Mutating a nanobody against an SCP2 domain-containing protein

The target was an SCP2 domain-containing protein from Thermodesulfobacteriota: MTPSTVQEVFDGMPGAFRAHKAEGVQMVFQFHITGDESGDWSVSIADGQCAVNPGTHPDPTTTLTLSDKNWLKLVAGKLNPAMALMTGKLKIGGDMMAAQRLGSLFKLG

The starting nanobody, numbered sequentially along the chain, was: DVQLVESGGGLVQAGGSLRVSCAASGRTSGINMMGWFRQAPGKEREFVAAITWSTGYQYYADSVKGRFTISRDSAKNTVYLQMNSLKPEDTAVYYCAALVLERRRKPGEPAVEHYWGQGTQVTVSS

Computed backbone of the complex, before any changes:
């Protein structure tokens, strides 16, 4: 199932969460989405659970900045993460090791 | 921290071939990916091709697929771009780029750095 809006992606992330891959994981991913469907969402992972909240988190581990269209492409498997970094479509701040774990923590695409 | 030096540009007739190379020096251990961008006069810089350093996986812009081939020599920290079936619209300054991942950064600090070469001119005459 491929979400068609940014809100649908974030609404679906708790259900896409792979708790069995998150043992010992404590991370906060701050998403800054730009474009027509712009907004901020935080994704907190702790104690094998995932919470997604609109807005900004006071202490994120990692920040990810990208456009709404590129976020949807990434989730759908139509934009490679390495290429998004190379071409500047995805900007990452903070802990890059945590950012690399994101793909394994969620069944997206 | 990372220096990139391109070579191999020049003038070539449409339909011809040219090979450019880019050697990286300095703190090269953090290089995740290397590749090529190009910029024609009056246009914005655009992606051409890239190769992952550890695996050798290759990426191409649609406009060059089937005509250009990227390769690497990891022992020499050098990336090559073989350009075949060249067209006048391929005329541009070709810039080598290296994507370096930073191990530890504070939140809000960029975790990804791009390094650029000085560029090498490729001119394709009609």
């Amino acid at each position: 199932m491929t979400p068609s809006t940014v809100q649908e992606v974030f609404d679906g992330m708790p259900g896409a969460f792979r708790a069995h891959k998150a043992e010992g994981v404590q991370m906060v991913f701050q998403f800054h989405i730009t474009g027509d469907e712009s907004g901020d969402w935080s994704v907190s992972i702790a104690d094998g659970q995932c919470a997604v909240n609109p807005g900004t988190h006071p202490d994120p581990t990692t920040t990810l900045t990208l456009s709404d269209k590129n976020w949807l492409k990434l989730v759908a498997g139509k934009l490679n993460p390495a290429m998004a970094l190379m071409t500047g479509k995805l900007k990452i701040g903070g802990d890059m090791m945590a950012a690399q774990r994101l793909g394994s923590l969620f069944k997206l695409g | 921290d990372v220096q990139l030096v391109e070579s191999g540009g020049g003038l070539v007739q449409a339909g011809g071939s040219l090979r450019v190379s880019c050697a990286a020096s300095g703190r090269t251990s953090g290089i995740n990916m290397m590749g090529w961008f190009r910029q024609a006069p009056g246009k914005e810089r655009e992606f051409v091709a890239a190769i992952t350093w550890s695996t050798g996986y290759q990426y191409y812009a649609d406009s060059v697929k089937g005509r250009f081939t990227i390769s690497r020599d990891s022992a020499k920290n050098t990336v090559y771009l073989q350009m075949n079936s060249l067209k006048p619209e391929d005329t541009a300054v070709y810039y080598c780029a290296a994507l370096v991942l930073e191990r530890r950064r504070k939140p809000g600090e960029p975790a990804v750095e791009h390094y650029w070469g000085q560029g090498t001119q490729v001119t394709v005459s009609s």

All structures and binding outcomes here came from computation, and none was measured.

The first mutant combined L99H and A111L in CDR3, and of the two designs, the starting nanobody was by far the better predicted binder. Its Leu99 had rested against target Leu85 and Met86, while its Ala111 lay against target Ile92, Gly93 and Met96, with a backbone hydrogen bond to Ile92. The mutant could not be placed reliably. A polar ring on a greasy patch or extra bulk beside the target's strand could each have been responsible.

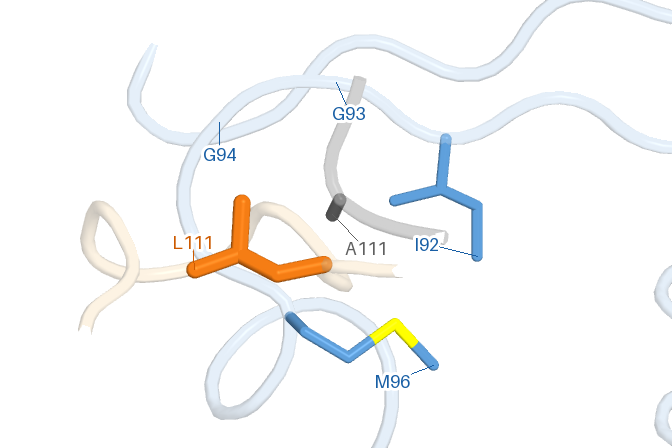
A111L laid onto the earlier pose near target Ile92, Gly93, Gly94 and Met96, with the old side chain gray, the new one orange and the target blue. Throughout, dashed lines are the polar contacts of just the one model drawn; the text goes by what most predictions agree on, which may be fewer bonds.

Next to the running best, M33L in CDR1 was predicted to bind worse. Like the methionine, leucine touched target Met86, and it also reached target Ala82, but the binder's Ala50 traded target Met86 for Met83. A branched side chain may have fitted around Met86 less comfortably than a flexible one.

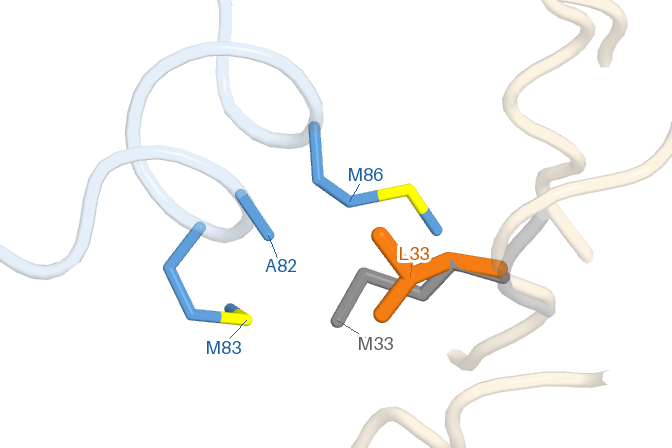
M33L with target Ala82, Met83 and Met86.

The mutant with L99G and R105Y, both in CDR3, lost a great deal of predicted affinity and had no dependable binding pose. Glycine removed the side chain that had covered target Leu85 and Met86, and tyrosine replaced an arginine lying against target Gly94. Uncovering that hydrophobic patch was a plausible cost, though the two effects were not separated.

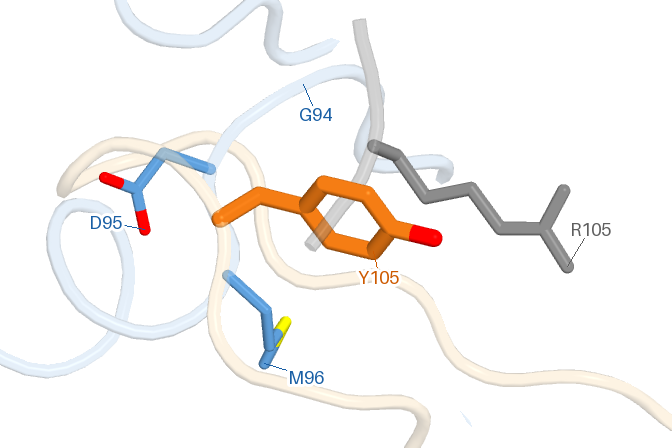
R105Y laid onto the earlier pose near target Gly94, Asp95 and Met96.

Under P110L in CDR3, computed affinity fell sharply, and the placement on the target became uncertain. The proline had only grazed target Ile92 and Gly93, but it sat between the binder's Glu109 and Ala111, whose backbones bonded to target Gly94 and Ile92. Its rigid ring probably held that stretch in shape.

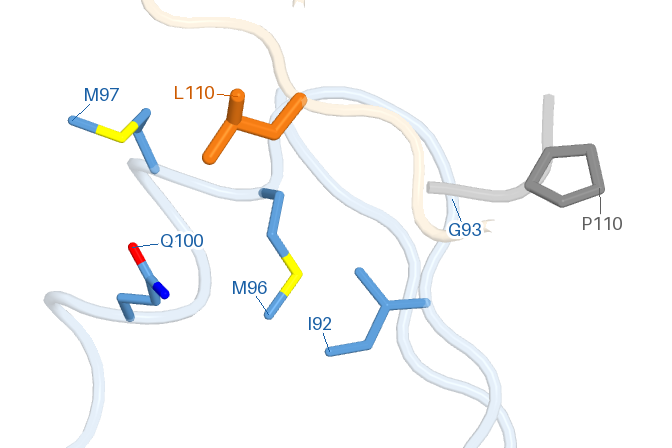
P110L laid onto the earlier pose near target Ile92, Gly93, Met96, Met97 and Gln100.

In simulations, the mutant with Y59S in CDR2 and R105K in CDR3 bound far less favorably than the running best. No convincing complex emerged. Serine was likely too small to replace the ring that had covered target Asn80 and Met83, although the lysine, which kept the charge but changed the shape beside target Gly94, may also have contributed.

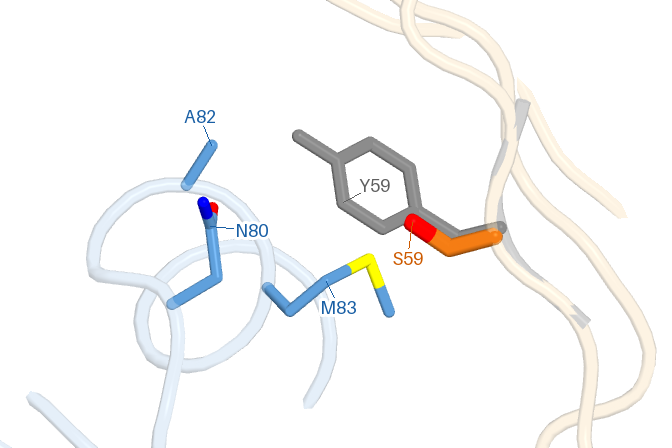
Y59S laid onto the earlier pose near target Asn80, Ala82 and Met83.

Between R105Y alone and the running best, the predictions favored the running best. Tyrosine kept the contact with target Gly94 and added target Asp95, but the binder's neighboring Lys106 lost its backbone hydrogen bond to Gly94. The ring seemed to disturb the loop's fit. The milder loss here suggested that L99G had done additional harm in the earlier pair.

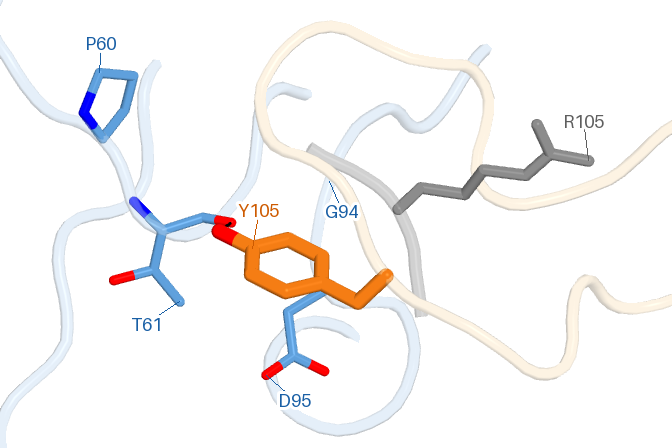
R105Y with target Pro60, Thr61, Gly94 and Asp95.

Compared with the running best, N32Y in CDR1 was predicted to bind better. Asparagine had made no lasting contact, whereas the longer tyrosine brushed target Ala82, Leu85 and Gln100. An aromatic ring with a polar tip could suit this mixed surface, though such light contacts explained the gain only partly. N32Y was carried forward in the new running best.

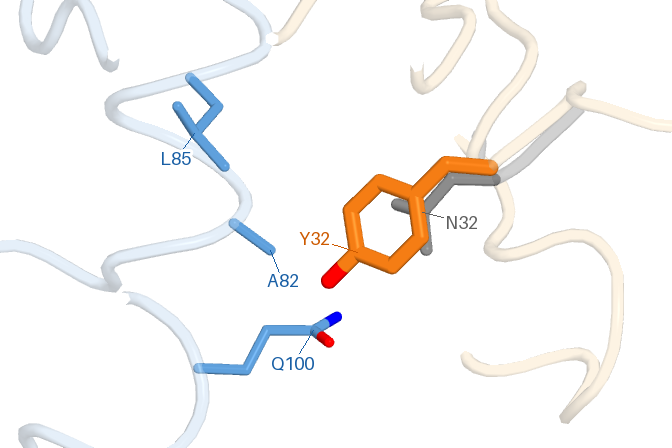
N32Y with target Ala82, Leu85 and Gln100.

The mutant with P107I and H114W, both in CDR3, suffered a large drop in predicted affinity. Pro107 had leaned on target Pro60 and made a backbone hydrogen bond to target Thr63. Isoleucine touched target Pro60, Thr62 and Thr63 without that bond. Tryptophan lay against target Met86 but gave up His114's hydrogen bonds to the backbone of target Leu85 and Met86, and the binder's Lys106 lost its bond to target Gly94. Added hydrophobic contact apparently did not repay the polar losses.

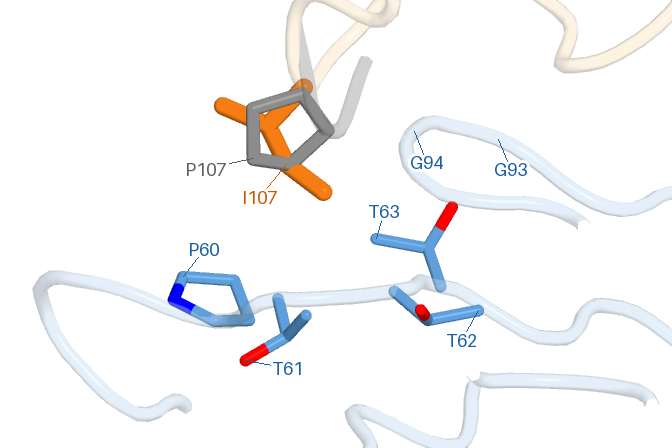
P107I with target Pro60, Thr61, Thr62, Thr63, Gly93 and Gly94.

With M33L in CDR1 and A111I in CDR3, modelled affinity went down. Leu33 touched target Ala82 and Met86, as Met33 did in the running best. Ile111 kept the alanine's contacts and added target Gly94, but backbone hydrogen bonds from the binder's Lys106 to target Gly94 and from its Pro107 to target Thr63 disappeared. Isoleucine may have nudged the loop aside, though M33L had already been unfavorable alone.

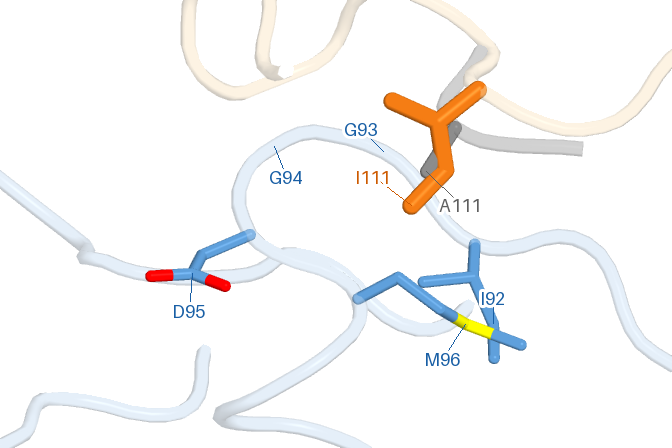
A111I with target Ile92, Gly93, Gly94, Asp95 and Met96.

In the modelled complex, T52F in CDR2 bound less favorably than the running best. Threonine had not engaged the target, and phenylalanine reached target Leu85 and Gln100. However, the binder's Phe47, Ala50 and Tyr59 lost touch with target Thr87, Met86 and Met83, respectively. The ring appeared to win its contacts, along with some gains nearby, at the expense of established packing on that helix.

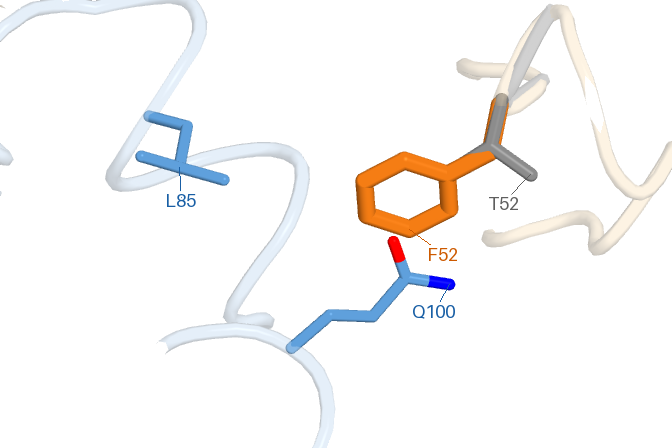
T52F with target Leu85 and Gln100, the old binder laid onto the new pose.

Of T55E in CDR2 and the running best, neither was clearly the better predicted binder. Both threonine and glutamate stayed clear of the target, so the new charge presumably faced solvent. The mutation was not kept.

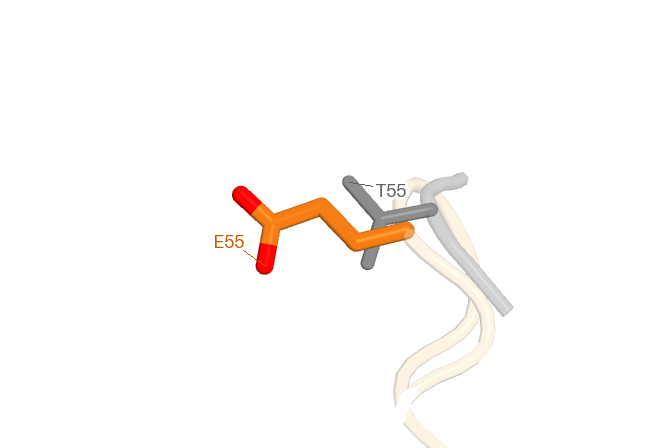
T55E, with no target residue close enough to be drawn.

Next to the running best, the mutant with T52F in CDR2 and R104D in CDR3 was predicted to bind much worse. Phe52 again met target Leu85 and Gln100, the pose shifted, and the same contacts with target Met83, Met86 and Thr87 went missing. Neither arginine nor aspartate at binder position 104 held a target contact. The charge reversal seemed to deepen the loss seen with T52F alone, for reasons the contacts did not reveal.

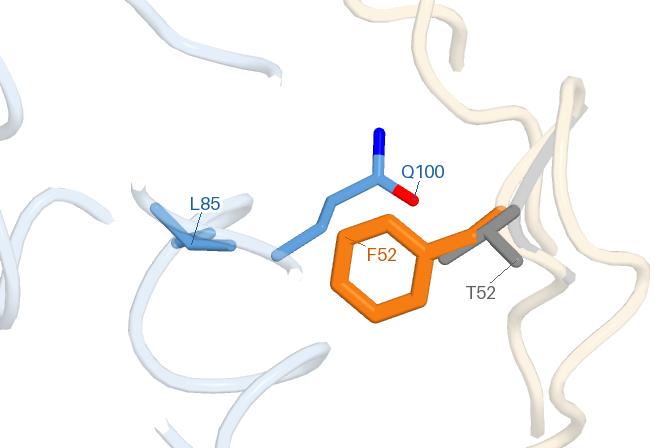
T52F from the pair with R104D, near target Leu85 and Gln100, the old binder laid onto the new pose.

The mutant pairing T52F in CDR2 with K106S in CDR3 lost predicted affinity. Phe52 reached target Leu85 and Gln100 in a shifted pose, with the same losses along the helix, and serine did not retain Lys106's backbone bond to target Gly94. The binder's Tyr32 gained hydrogen bonds to target Gln100 and the backbone of Met96, apparently too little to compensate. T52F alone could have accounted for a loss of this size.

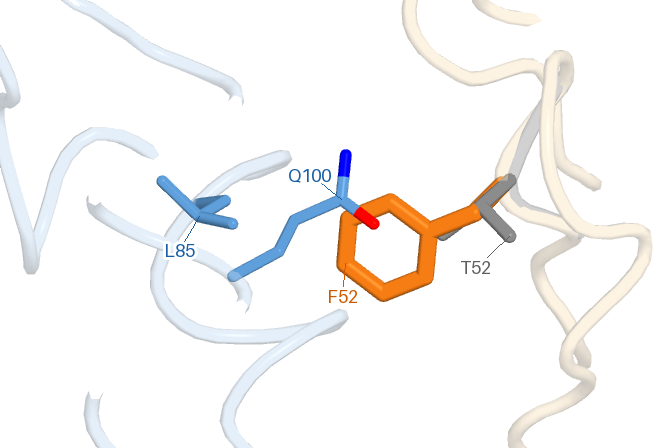
T52F from the pair with K106S, near target Leu85 and Gln100, the old binder laid onto the new pose.

Under A50V in CDR2 and A97I at the base of CDR3, predicted affinity went up. Valine kept the alanine's contact with target Met86 and added target Ala82, while isoleucine settled against Met86, which Ala97 had only skimmed. The binder's Tyr32 now rested on target Met96 and Gln100 and hydrogen-bonded to Gln100, although its His114 lost the bond to the Met86 backbone. The larger aliphatic side chains probably filled spare room around the methionine. Their shares of the gain were unknown, and both were carried into the new running best.

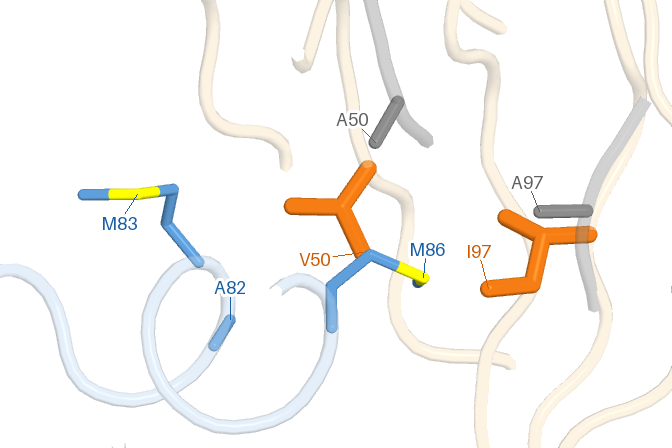
A50V and A97I with target Ala82, Met83 and Met86.

In simulations, the mutant with T52F in CDR2 and P110L in CDR3 bound much less favorably than the running best, with no trustworthy pose. It placed a ring where Thr52 had made no contact and removed the proline beside target Ile92 and Gly93. Each mutation had been unfavorable alone, and the added packing around target Met86 evidently could not rescue the pair.

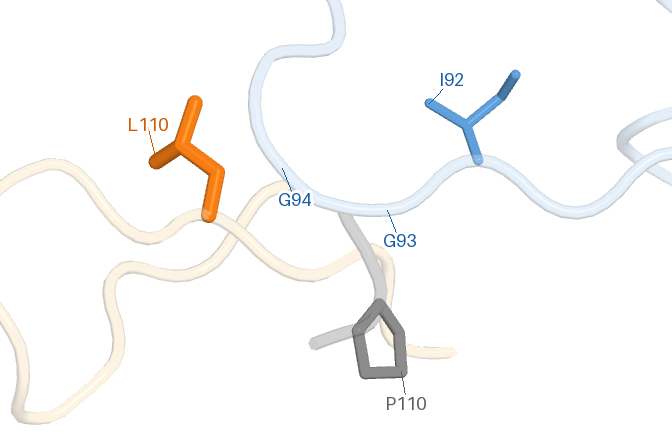
P110L laid onto the earlier pose near target Ile92, Gly93 and Gly94.

Between the running best and the mutant with L101S and A111I, both in CDR3, the running best was much the better predicted binder. Serine gave up Leu101's contact with target Met96. Ile111 touched only target Gly93 and Gly94, losing Met96 and the backbone bond to Ile92, and the binder's Glu109 lost its bond to target Gly94. With less hydrophobic support and more bulk against the strand, the loop probably could not seat properly.

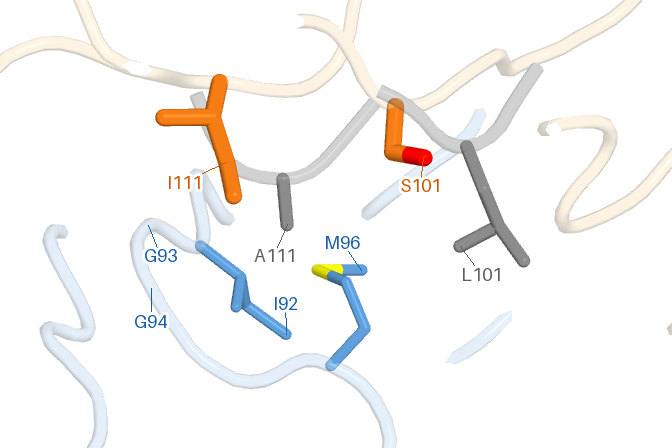
A111I and L101S with target Ile92, Gly93, Gly94 and Met96.

Against the running best, the mutant with K106S and P110L in CDR3 was predicted to bind far worse. Serine lacked Lys106's backbone bond to target Gly94. Leu110 formed its own backbone bond to Gly94, as a proline NH could not, there being none, but the binder's Glu109 and Ala111 lost theirs to target Gly94 and Ile92. This looked like a loop slipping out of alignment, consistent with a structural role for Pro110.

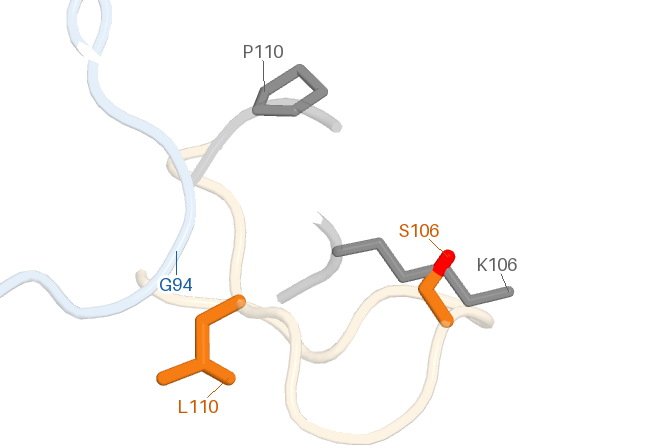
P110L and K106S with target Gly94, the old binder laid onto the new pose.

The mutant with Y32R in CDR1 and P110V in CDR3 lost much of its computed affinity and could not be positioned with confidence. Arginine replaced the ring that had engaged target Met96 and Gln100, and valine replaced the proline next to target Ile92 and Gly93. The earlier results at position 110 made the proline a likely culprit, so little could be concluded about the arginine.

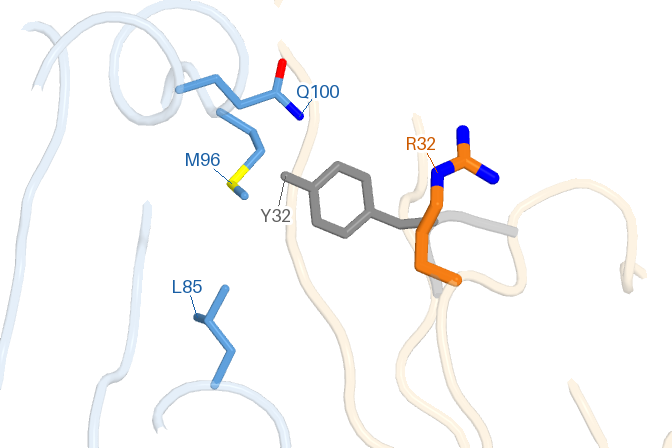
Y32R laid onto the earlier pose near target Leu85, Met96 and Gln100.

With Y57V in CDR2 and R105I in CDR3, predicted affinity declined. Tyr57 had hydrogen-bonded to target Asn80 and touched target Ala82, while valine reached neither, although the binder's Tyr59 took up both interactions. Isoleucine lay against target Gly94 and Asp95 but could not make the salt bridge to Asp95 that Arg105 formed in the running best. Either loss could have mattered, as could reduced contact with target Leu85 elsewhere.

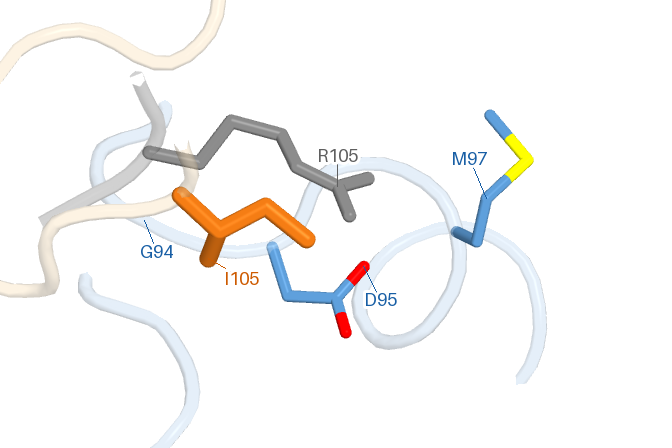
R105I with target Gly94, Asp95 and Met97.

The best design overall carried N32Y, A50V and A97I. It had a confidently modelled interface and was predicted to bind far better than the starting nanobody: DVQLVESGGGLVQAGGSLRVSCAASGRTSGIYMMGWFRQAPGKEREFVAVITWSTGYQYYADSVKGRFTISRDSAKNTVYLQMNSLKPEDTAVYYCIALVLERRRKPGEPAVEHYWGQGTQVTVSS

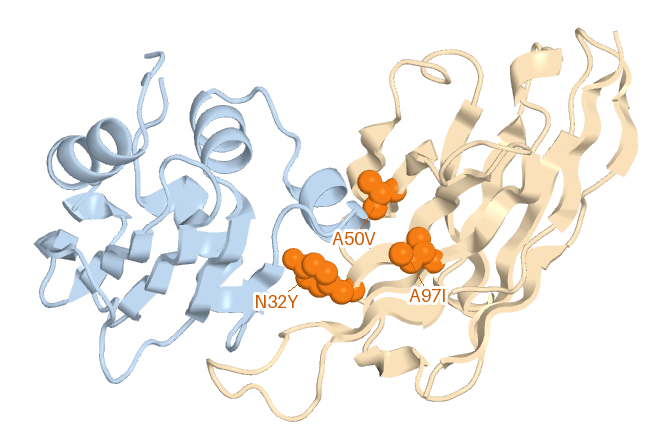
The whole final complex, with the target pale blue, the binder pale orange and the side chains that differ from the start as orange spheres.

The predictions favored a close hydrophobic fit around target Met86 and its helical neighbors Ala82, Met83, Leu85 and Thr87. The binder supplied this with flexible Met33, aromatic framework residues Phe37 and Phe47, and aliphatic Val50, Ile97 and Leu99. Around that core, they favored polar-tipped rings: binder Tyr32 at target Met96 and Gln100, Tyr57 and Tyr59 near target Asn80, and His114 at the target Leu85 backbone. Support for several of these came only from contacts or paired mutations.

They also favored a CDR3 shaped to make backbone hydrogen bonds with target Thr63, Ile92 and Gly94. That meant keeping the binder's Pro107 and especially Pro110, a small residue at 111, hydrophobic Leu101 against target Met96, and Arg105 near target Asp95. On these predictions, the things to avoid were replacing Pro110, putting phenylalanine at 52, leucine at 33 or tyrosine at 105, and probably making 99 or 101 small or polar. Extra contact tended to help only when the existing helix packing and CDR3 backbone bonds survived it.